User: How can a small protein grip a surface that mixes hydrocarbon side chains, charged groups and an exposed strand? The target is an NAD(P)H-dependent FMN reductase from Bacteroidota, and the starting design is a 63-residue minibinder.

Target sequence: MKIVIILSAIREERKSQSLAIFLLNKMNERVSTELIDLQEINLPAFGTKLESHQNIEQIRHILIKSDGIIFISPEYHQTYTSTLKNMVEYYWAEFSKKPIGVVTTSAGKLGGVQASIHLQSLVLGLGAYPVPTRLLIPEIQNAFNEKNEPVNSDIEKNTEYFIDEFLDFAAVLYQDKRNKRVIS

Starting binder: SRIEIVIIRLERLPNGNTRVTVIVIRISPDGEDVTIDEYTAEAKPGDSLVAIVRALIAEARAR

In silico complex, binder last:
Amino acid sequence: MKIVIILSAIREERKSQSLAIFLLNKMNERVSTELIDLQEINLPAFGTKLESHQNIEQIRHILIKSDGIIFISPEYHQTYTSTLKNMVEYYWAEFSKKPIGVVTTSAGKLGGVQASIHLQSLVLGLGAYPVPTRLLIPEIQNAFNEKNEPVNSDIEKNTEYFIDEFLDFAAVLYQDKRNKRVIS
Amino acid sequence: SRIEIVIIRLERLPNGNTRVTVIVIRISPDGEDVTIDEYTAEAKPGDSLVAIVRALIAEARAR
């Protein structure tokens, strides 16, 4: 089973990268996982260029091979980033019927709860299965130290719970796909 | 040179260290040449994985 984490951020926001790498490290204790950091990728705005689609094609291959996806987004204007929306506009069937978990961050106390709701709605719109358990990380600017460690045990416990719930959900869908291939 | 796609992988090694891999896919200005390069480092327990990832990306972008 292969999982892909997609980190979205705005140009100057780098604090969610510590969360993404912490999650990636914990996920790789359990299952093969890769991270795509959209801030480090030069995707053209959707609808502005028809040429130079090789980065789009490479991401398509990663999505096709994945059995589950995790979106990470800070909350801006009570929703997810334009960077995440721009990336998903290039794809359609690559998300279909996949388990997708949502992770949100905020500078404030609520951990991006509004963005998490909008992300779950986006997941449904992509024809995918939103994992019911979400991960909300409040006060992201203070959540991780320089060694990429959570500053308190609640962040670690909530992350481990999210991973357990995500993988339990993804495993059911993964096993169902394997059973259908064996029968046919 | 341009960096078009960055993929980050982590692998726990038997000695307890973590292999950090940054895969960089570059596209030439004319779009005809695509290269795939790997940048790796080994992190000891307690090392900053974020700092290592950023250093590998910076190394890749210096090209």

Model: It has to cover nonpolar patches while leaving polar groups with partners or access to water. The binder's first strand pairs with the target's strand at Leu35, while its helix lies against the target's Ile21 and Glu40. All structures and binding outcomes here are computational predictions, and none has been measured. Each variant is compared with the reference, the best design so far, and every substitution is in the binder.

User: What does Ile5 to Ala do in the first strand?

Model: The modelled interface is essentially unchanged, and the starting design remains the reference. Ile5 rests against the target's Ile41, Asn55 and Gln58, whereas alanine reaches only Ile41. The extra bulk apparently contributes little.

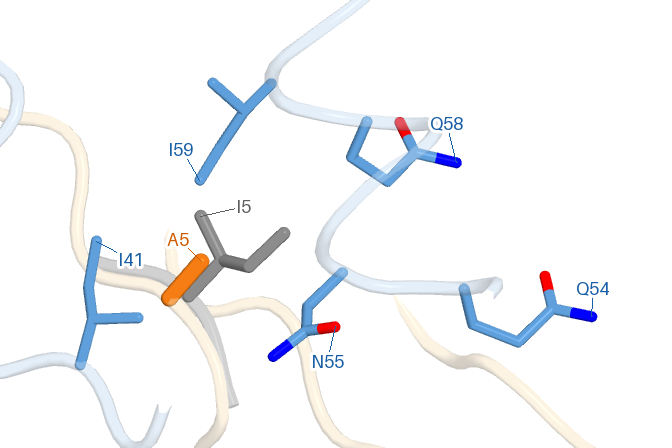
Ile5 to Ala near the target's Ile41, Asn55 and Gln58, with the old side chain gray, the new one orange and target residues blue. Dashes in these pictures mark polar contacts in a single prediction; the text goes by what most predictions agree on, which may be fewer bonds.

User: What about Gly46 to Asp, Ser48 to Gly and Val53 to Lys together?

Model: This is a poorer predicted binder. Originally, loop residue Gly46 has no lasting contact, Ser48 grazes the target's Lys147, and Val53 on the helix meets the target's Ile21. The variant cannot be placed reliably. A charge beside Ile21 could be costly, but the three effects are inseparable.

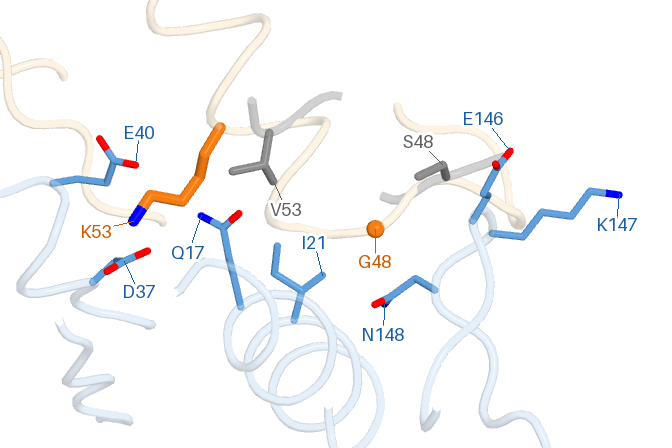
Val53 to Lys and Ser48 to Gly, overlaid on the reference pose near the target's Ile21 and Lys147.

User: And Asp47 to Tyr, Val53 to Ala and Arg54 to Val?

Model: The modelled interface deteriorates, leaving no dependable pose. Asp47 has no stable target partner, but Arg54 hydrogen-bonds to the target's Gln17 and Arg14 backbone. Valine's side chain cannot do that, and alanine offers Ile21 less surface, so either loss might matter.

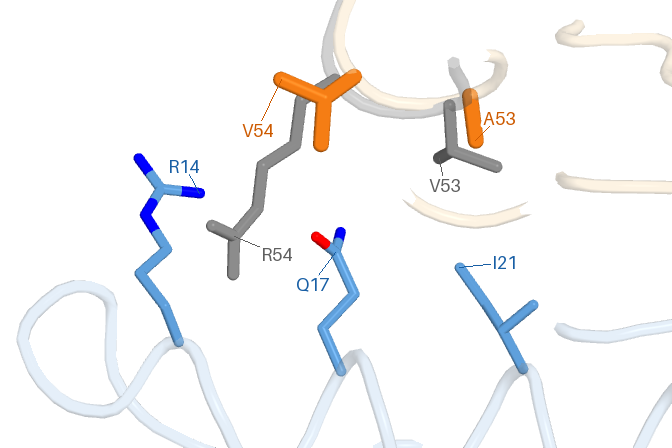
Arg54 to Val and Val53 to Ala beside the target's Arg14, Gln17 and Ile21.

User: What happens with Val53 to Leu alone?

Model: It is expected to reduce affinity. Leucine is nonpolar like valine, yet the pose becomes uncertain. The space against the target's Ile21 may not accommodate a longer side chain.

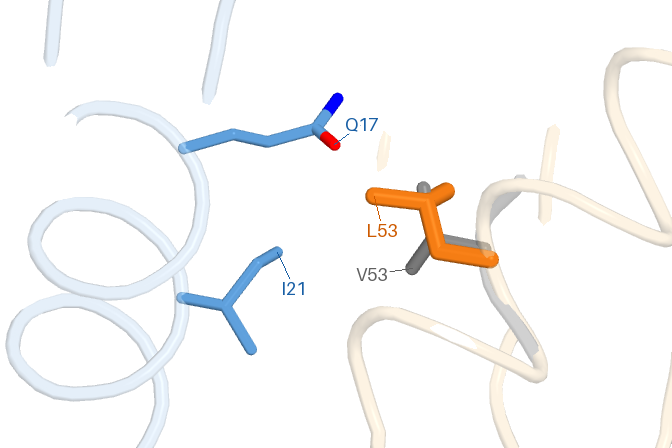
Val53 to Leu near the target's Gln17 and Ile21.

User: And Val53 to Ile?

Model: Again the variant is a poorer predicted binder, without a trustworthy pose. Isoleucine keeps valine's branching and adds just one carbon, which suggests a closely fitted contact with the target's Ile21.

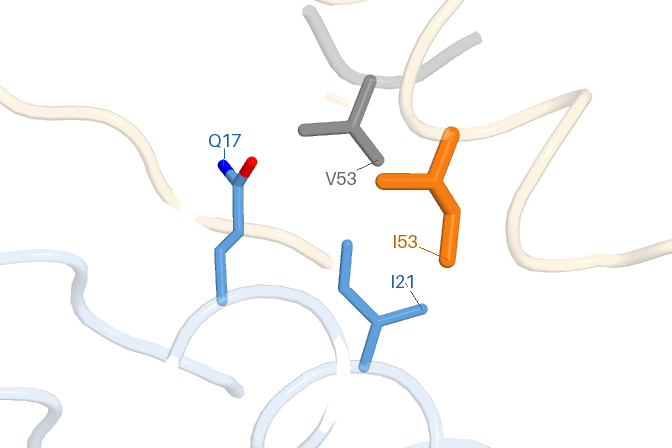
Val53 to Ile near the target's Gln17 and Ile21.

User: How do Val6 to Thr, Ile8 to Ser and Ile25 to Lys fare?

Model: The modelled interface deteriorates. In the reference, Val6 touches the target's Glu40, Ile8 covers its Leu24 and Leu35, and Ile25 on the second strand meets its Gln58. No clear pose emerges for the variant. Making all three polar plausibly sacrifices hydrophobic packing, though none can be singled out.

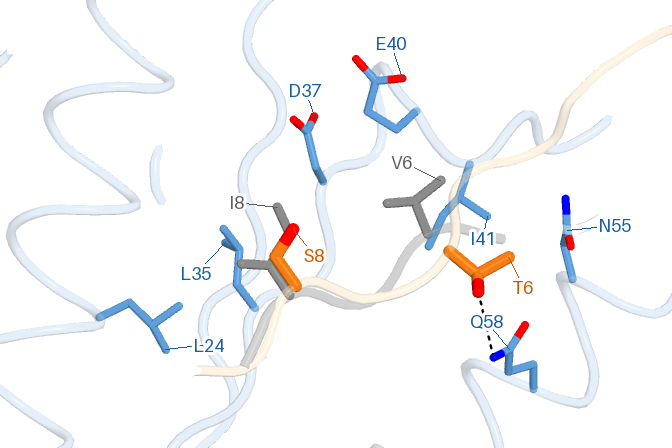
Val6 to Thr and Ile8 to Ser near the target's Leu24, Leu35 and Glu40.

User: What about Leu10 to Tyr, Val53 to Glu and Arg54 to Asp?

Model: Together they are expected to reduce affinity, and the binder's placement is unresolved. A bulky ring replaces the leucine lying against the target's Leu24 and Asn25. The two acids take over positions that packed against its Ile21 and donated hydrogen bonds. Any of these could be responsible.

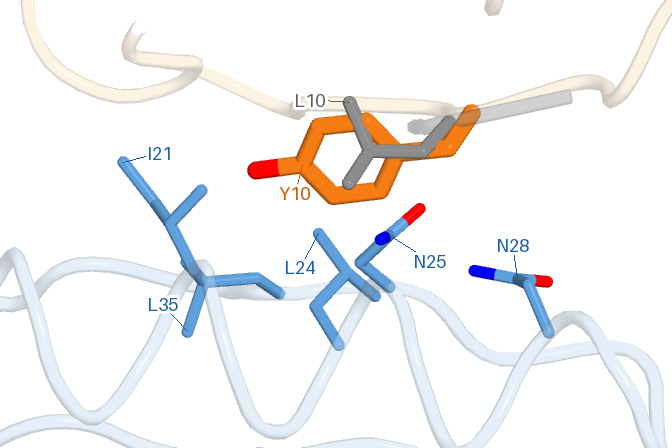
Leu10 to Tyr, overlaid on the reference pose near the target's Leu24, Asn25 and Asn28.

User: What does Val50 to Pro do in the helix?

Model: Predicted binding stays about level, so the reference stands. Proline keeps valine's contacts with the target's Ser18, Ile21 and Asn148, and probably fits because a helix's first turn tolerates it. Elsewhere, the binder's Ile27 gains contact with the target's Asn55, while Arg54 loses its hydrogen bond to the Arg14 backbone.

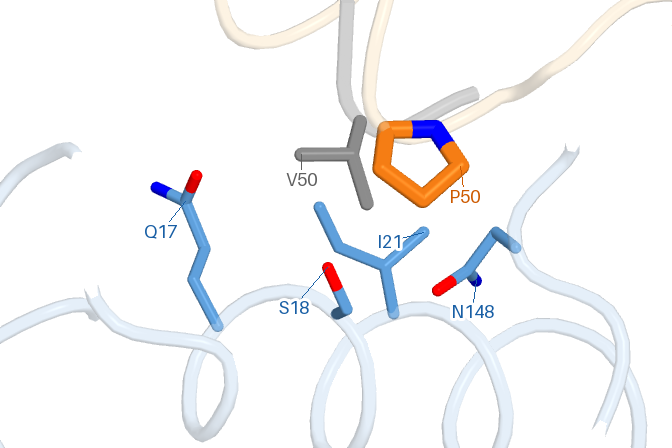
Val50 to Pro among the target's Ser18, Ile21 and Asn148.

User: And Leu10 to Ala?

Model: The modelled interface holds roughly steady, and the substitution is not kept. Alanine retains the target's Leu24 but loses Asn25. A new backbone hydrogen bond to the target's Asn28, and closer contact between the binder's Ser48 and the target's Lys147, may compensate.

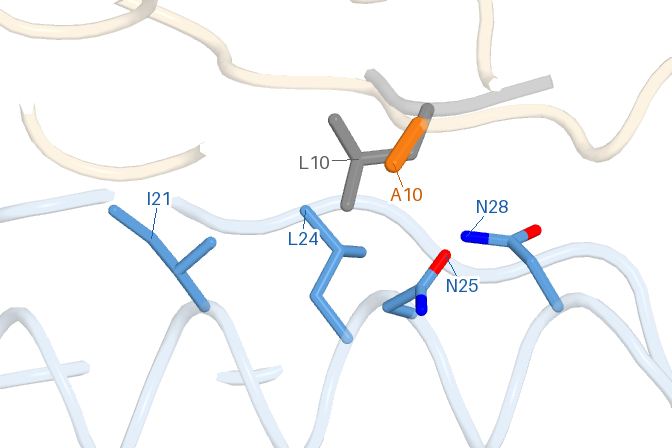
Leu10 to Ala near the target's Leu24, Asn25 and Asn28.

User: How does Ile57 to Asn fare?

Model: It gives a poorer predicted binder with no reliable pose. Ile57 on the helix leans on the target's Glu40. Glutamate has a hydrocarbon stem as well as a charged tip, and a short polar amide may cover that stem less well.

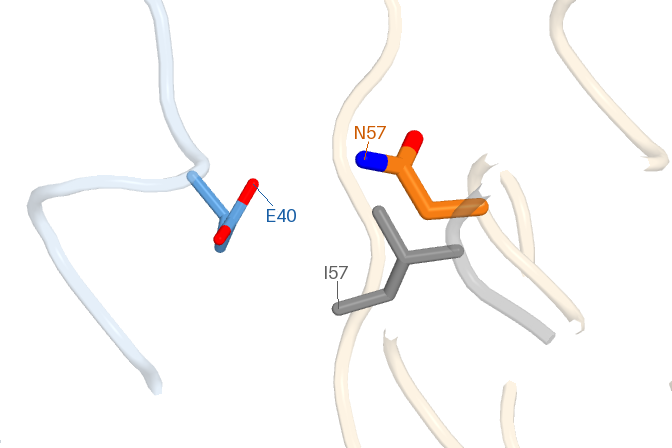
Ile57 to Asn, overlaid on the reference pose beside the target's Glu40.

User: What about Ser48 to Phe?

Model: Affinity is expected to fall. Serine only brushes the target's Lys147, and phenylalanine leaves the pose undetermined. A large aromatic ring may be ill suited to this polar target loop.

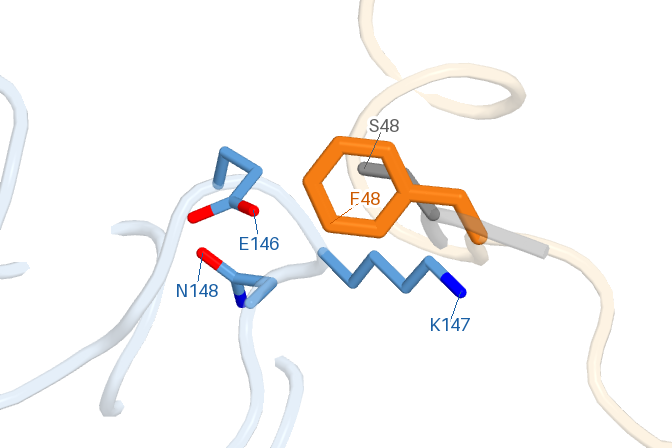
Ser48 to Phe by the target's Glu146, Lys147 and Asn148.

User: And Leu10 to Gln?

Model: The modelled interface deteriorates, with no convincing placement. Since alanine is tolerated, losing leucine's shape seems an insufficient explanation. More likely, a polar amide is unwelcome beside the target's Leu24.

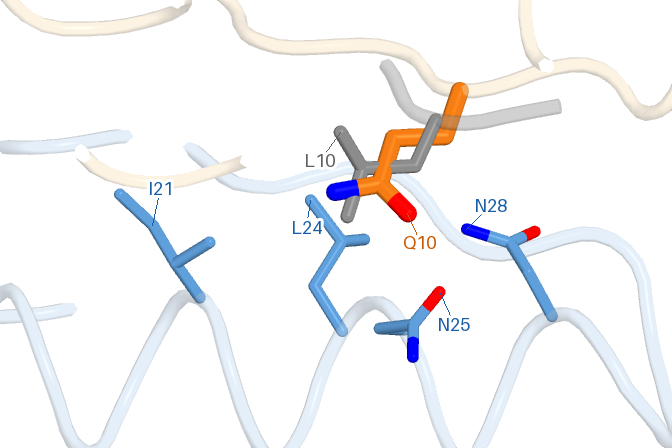
Leu10 to Gln near the target's Leu24, Asn25 and Asn28.

User: What does Arg12 to Lys do in the first strand?

Model: It yields a better predicted binder, which becomes the reference. Arginine forms a salt bridge with the target's Glu29, whereas lysine merely grazes its Asn25. The contacts do not explain the gain, but that salt bridge appears dispensable.

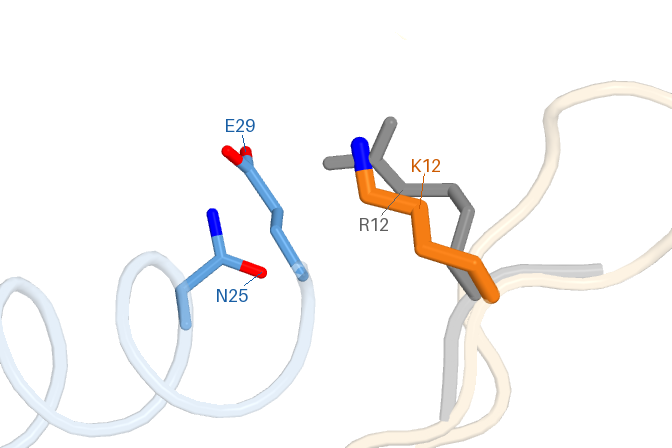
Arg12 to Lys near the target's Asn25 and Glu29.

User: What about Val6 to His, Ile7 to Tyr and Ile8 to Tyr?

Model: The modelled interface deteriorates sharply, and no pose is dependable. These residues form the middle of the pairing strand, with Ile7 against the target's Glu34 and Ile62 and Ile8 bonded to its Leu35 backbone. Three rings may collectively be too bulky to let the strands meet.

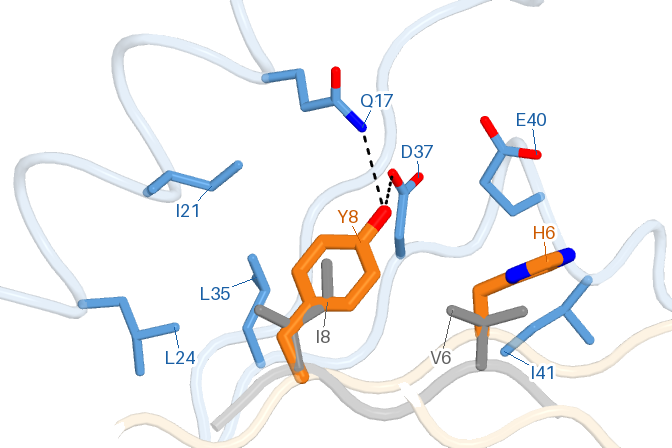
Ile8 to Tyr and Val6 to His near the target's Leu24, Leu35 and Glu40.

User: And Glu4 to Ile, Ile5 to Ala and Ser48 to Asp?

Model: This combination is expected to enhance affinity greatly, and it becomes the reference. Ile4 gives up glutamate's hydrogen bond to the target's Asn55 but lies against both Gln54 and Asn55. Ala5 withdraws from Asn55 and Gln58, just brushing the target's Ile41. Asp48 turns serine's glancing contacts with the target's Lys147 and Asn148 into firmer ones and hydrogen-bonds to Asn148, with a charge that should suit the lysine. Ala5 alone made little difference earlier, which points toward the other two, but neither is isolated.

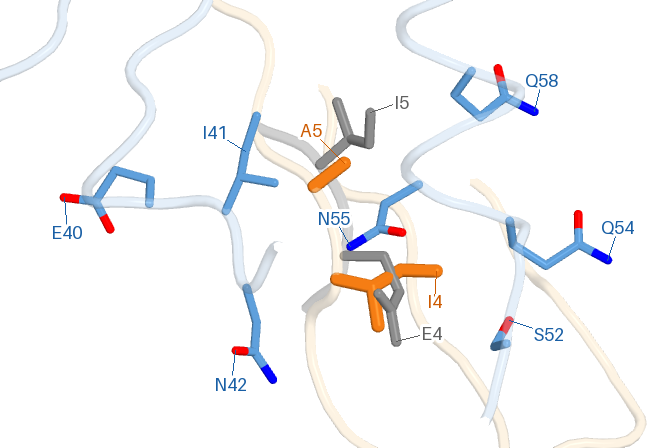
Glu4 to Ile and Ile5 to Ala near the target's Ile41, Gln54 and Asn55.

User: What happens with Ile8 to Ala?

Model: The variant is a much poorer predicted binder. The backbone hydrogen bond and contact with the target's Leu35 survive, but alanine no longer reaches its Leu24. Strand pairing thus seems insufficient without a side chain covering both leucines.

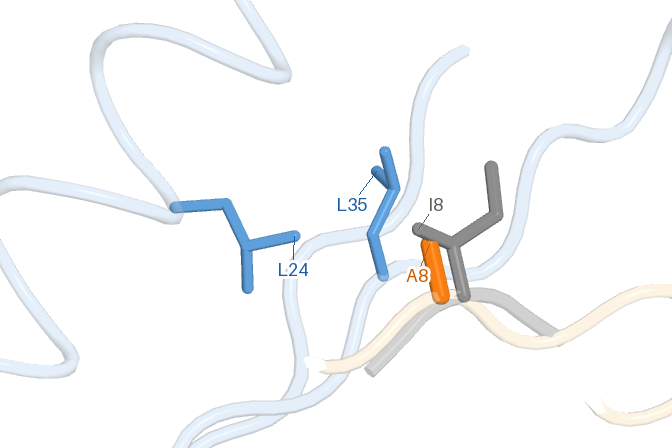
Ile8 to Ala beside the target's Leu24 and Leu35.

User: How about Ala5 to Gln, Ile8 to Leu and Arg61 to Pro?

Model: A large drop in affinity is predicted. Gln5 gains a hydrogen bond to the target's Asn55 backbone and touches its Ile59, and Val6 pairs with the target's Asp37, though Ile4 loses Gln54. Leu8 stays paired with the target's Leu35 but trades Leu24 for Ile21. Pro61 loses arginine's salt bridge and hydrogen bond to the target's Glu40, and may disturb the helix. The losses at positions 8 and 61 are both plausible causes.

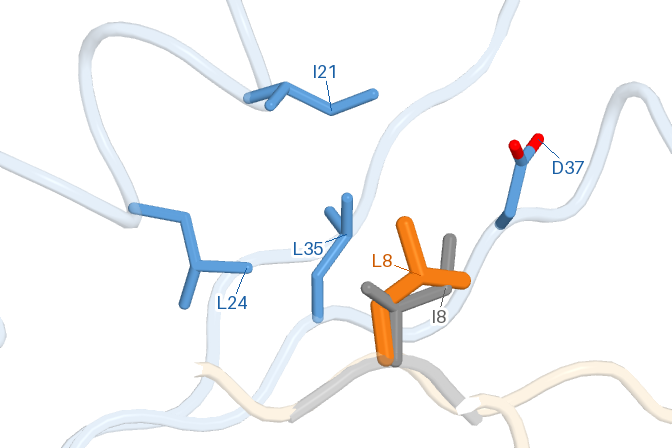
Ile8 to Leu near the target's Ile21, Leu24 and Leu35.

User: And Leu10 to Ile?

Model: The modelled interface improves, making this the reference. Isoleucine meets the target's Leu24 and Asn25 just as leucine does. Further along, the binder's Val6 gains a backbone hydrogen bond with the target's Asp37 and contacts with Asp37 and Ile41. Isoleucine favors strand geometry, so it may help the pairing extend.

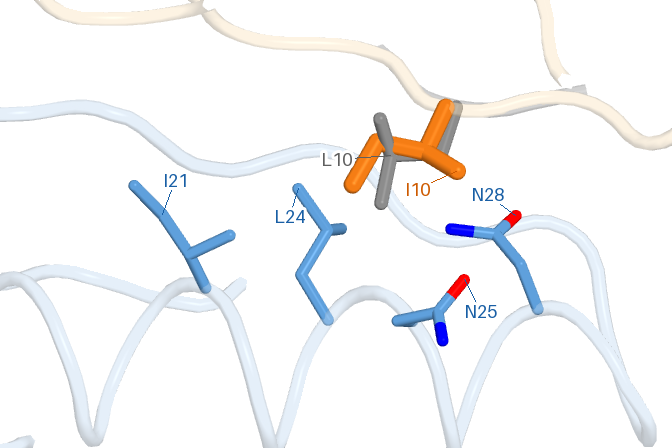
Leu10 to Ile near the target's Leu24, Asn25 and Asn28.

User: Which design is best overall?

Model: The one carrying Glu4 to Ile, Ile5 to Ala, Leu10 to Ile, Arg12 to Lys and Ser48 to Asp. It is a far better predicted binder than the start, and its interface is modelled with confidence.

Final binder: SRIIAVIIRIEKLPNGNTRVTVIVIRISPDGEDVTIDEYTAEAKPGDDLVAIVRALIAEARAR

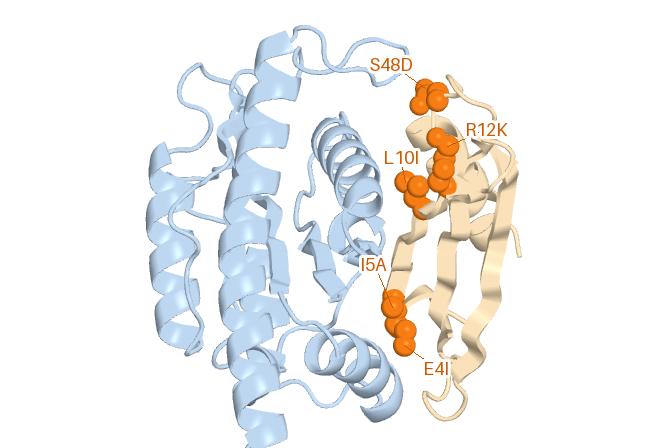
The final complex, with the target pale blue, the binder pale orange and side chains that differ from the start as orange spheres.

User: So what does this target want from a binder?

Model: The predictions favor a strand paired with the target's Leu35 and Asp37 and lined with branched nonpolar side chains. Binder Ile8 should cover both Leu24 and Leu35 of the target. Position 10 does best with isoleucine, tolerates alanine and disfavors glutamine. On the helix, they favor valine at 53 against the target's Ile21, and isoleucine over asparagine at 57 against its Glu40.

Around that core, the best design keeps Arg9 with the target's Glu34, Arg54 with Gln17 and the Arg14 backbone, and Arg61 with Glu40, though none is tested alone. Lysine is preferred to arginine at 12, and Ile4, Ala5 and Asp48 are favored as a set.

The predictions argue against shrinking Ile8, enlarging Val53 even by one carbon, placing phenylalanine at 48, or filling the middle of the pairing strand with polar or aromatic side chains.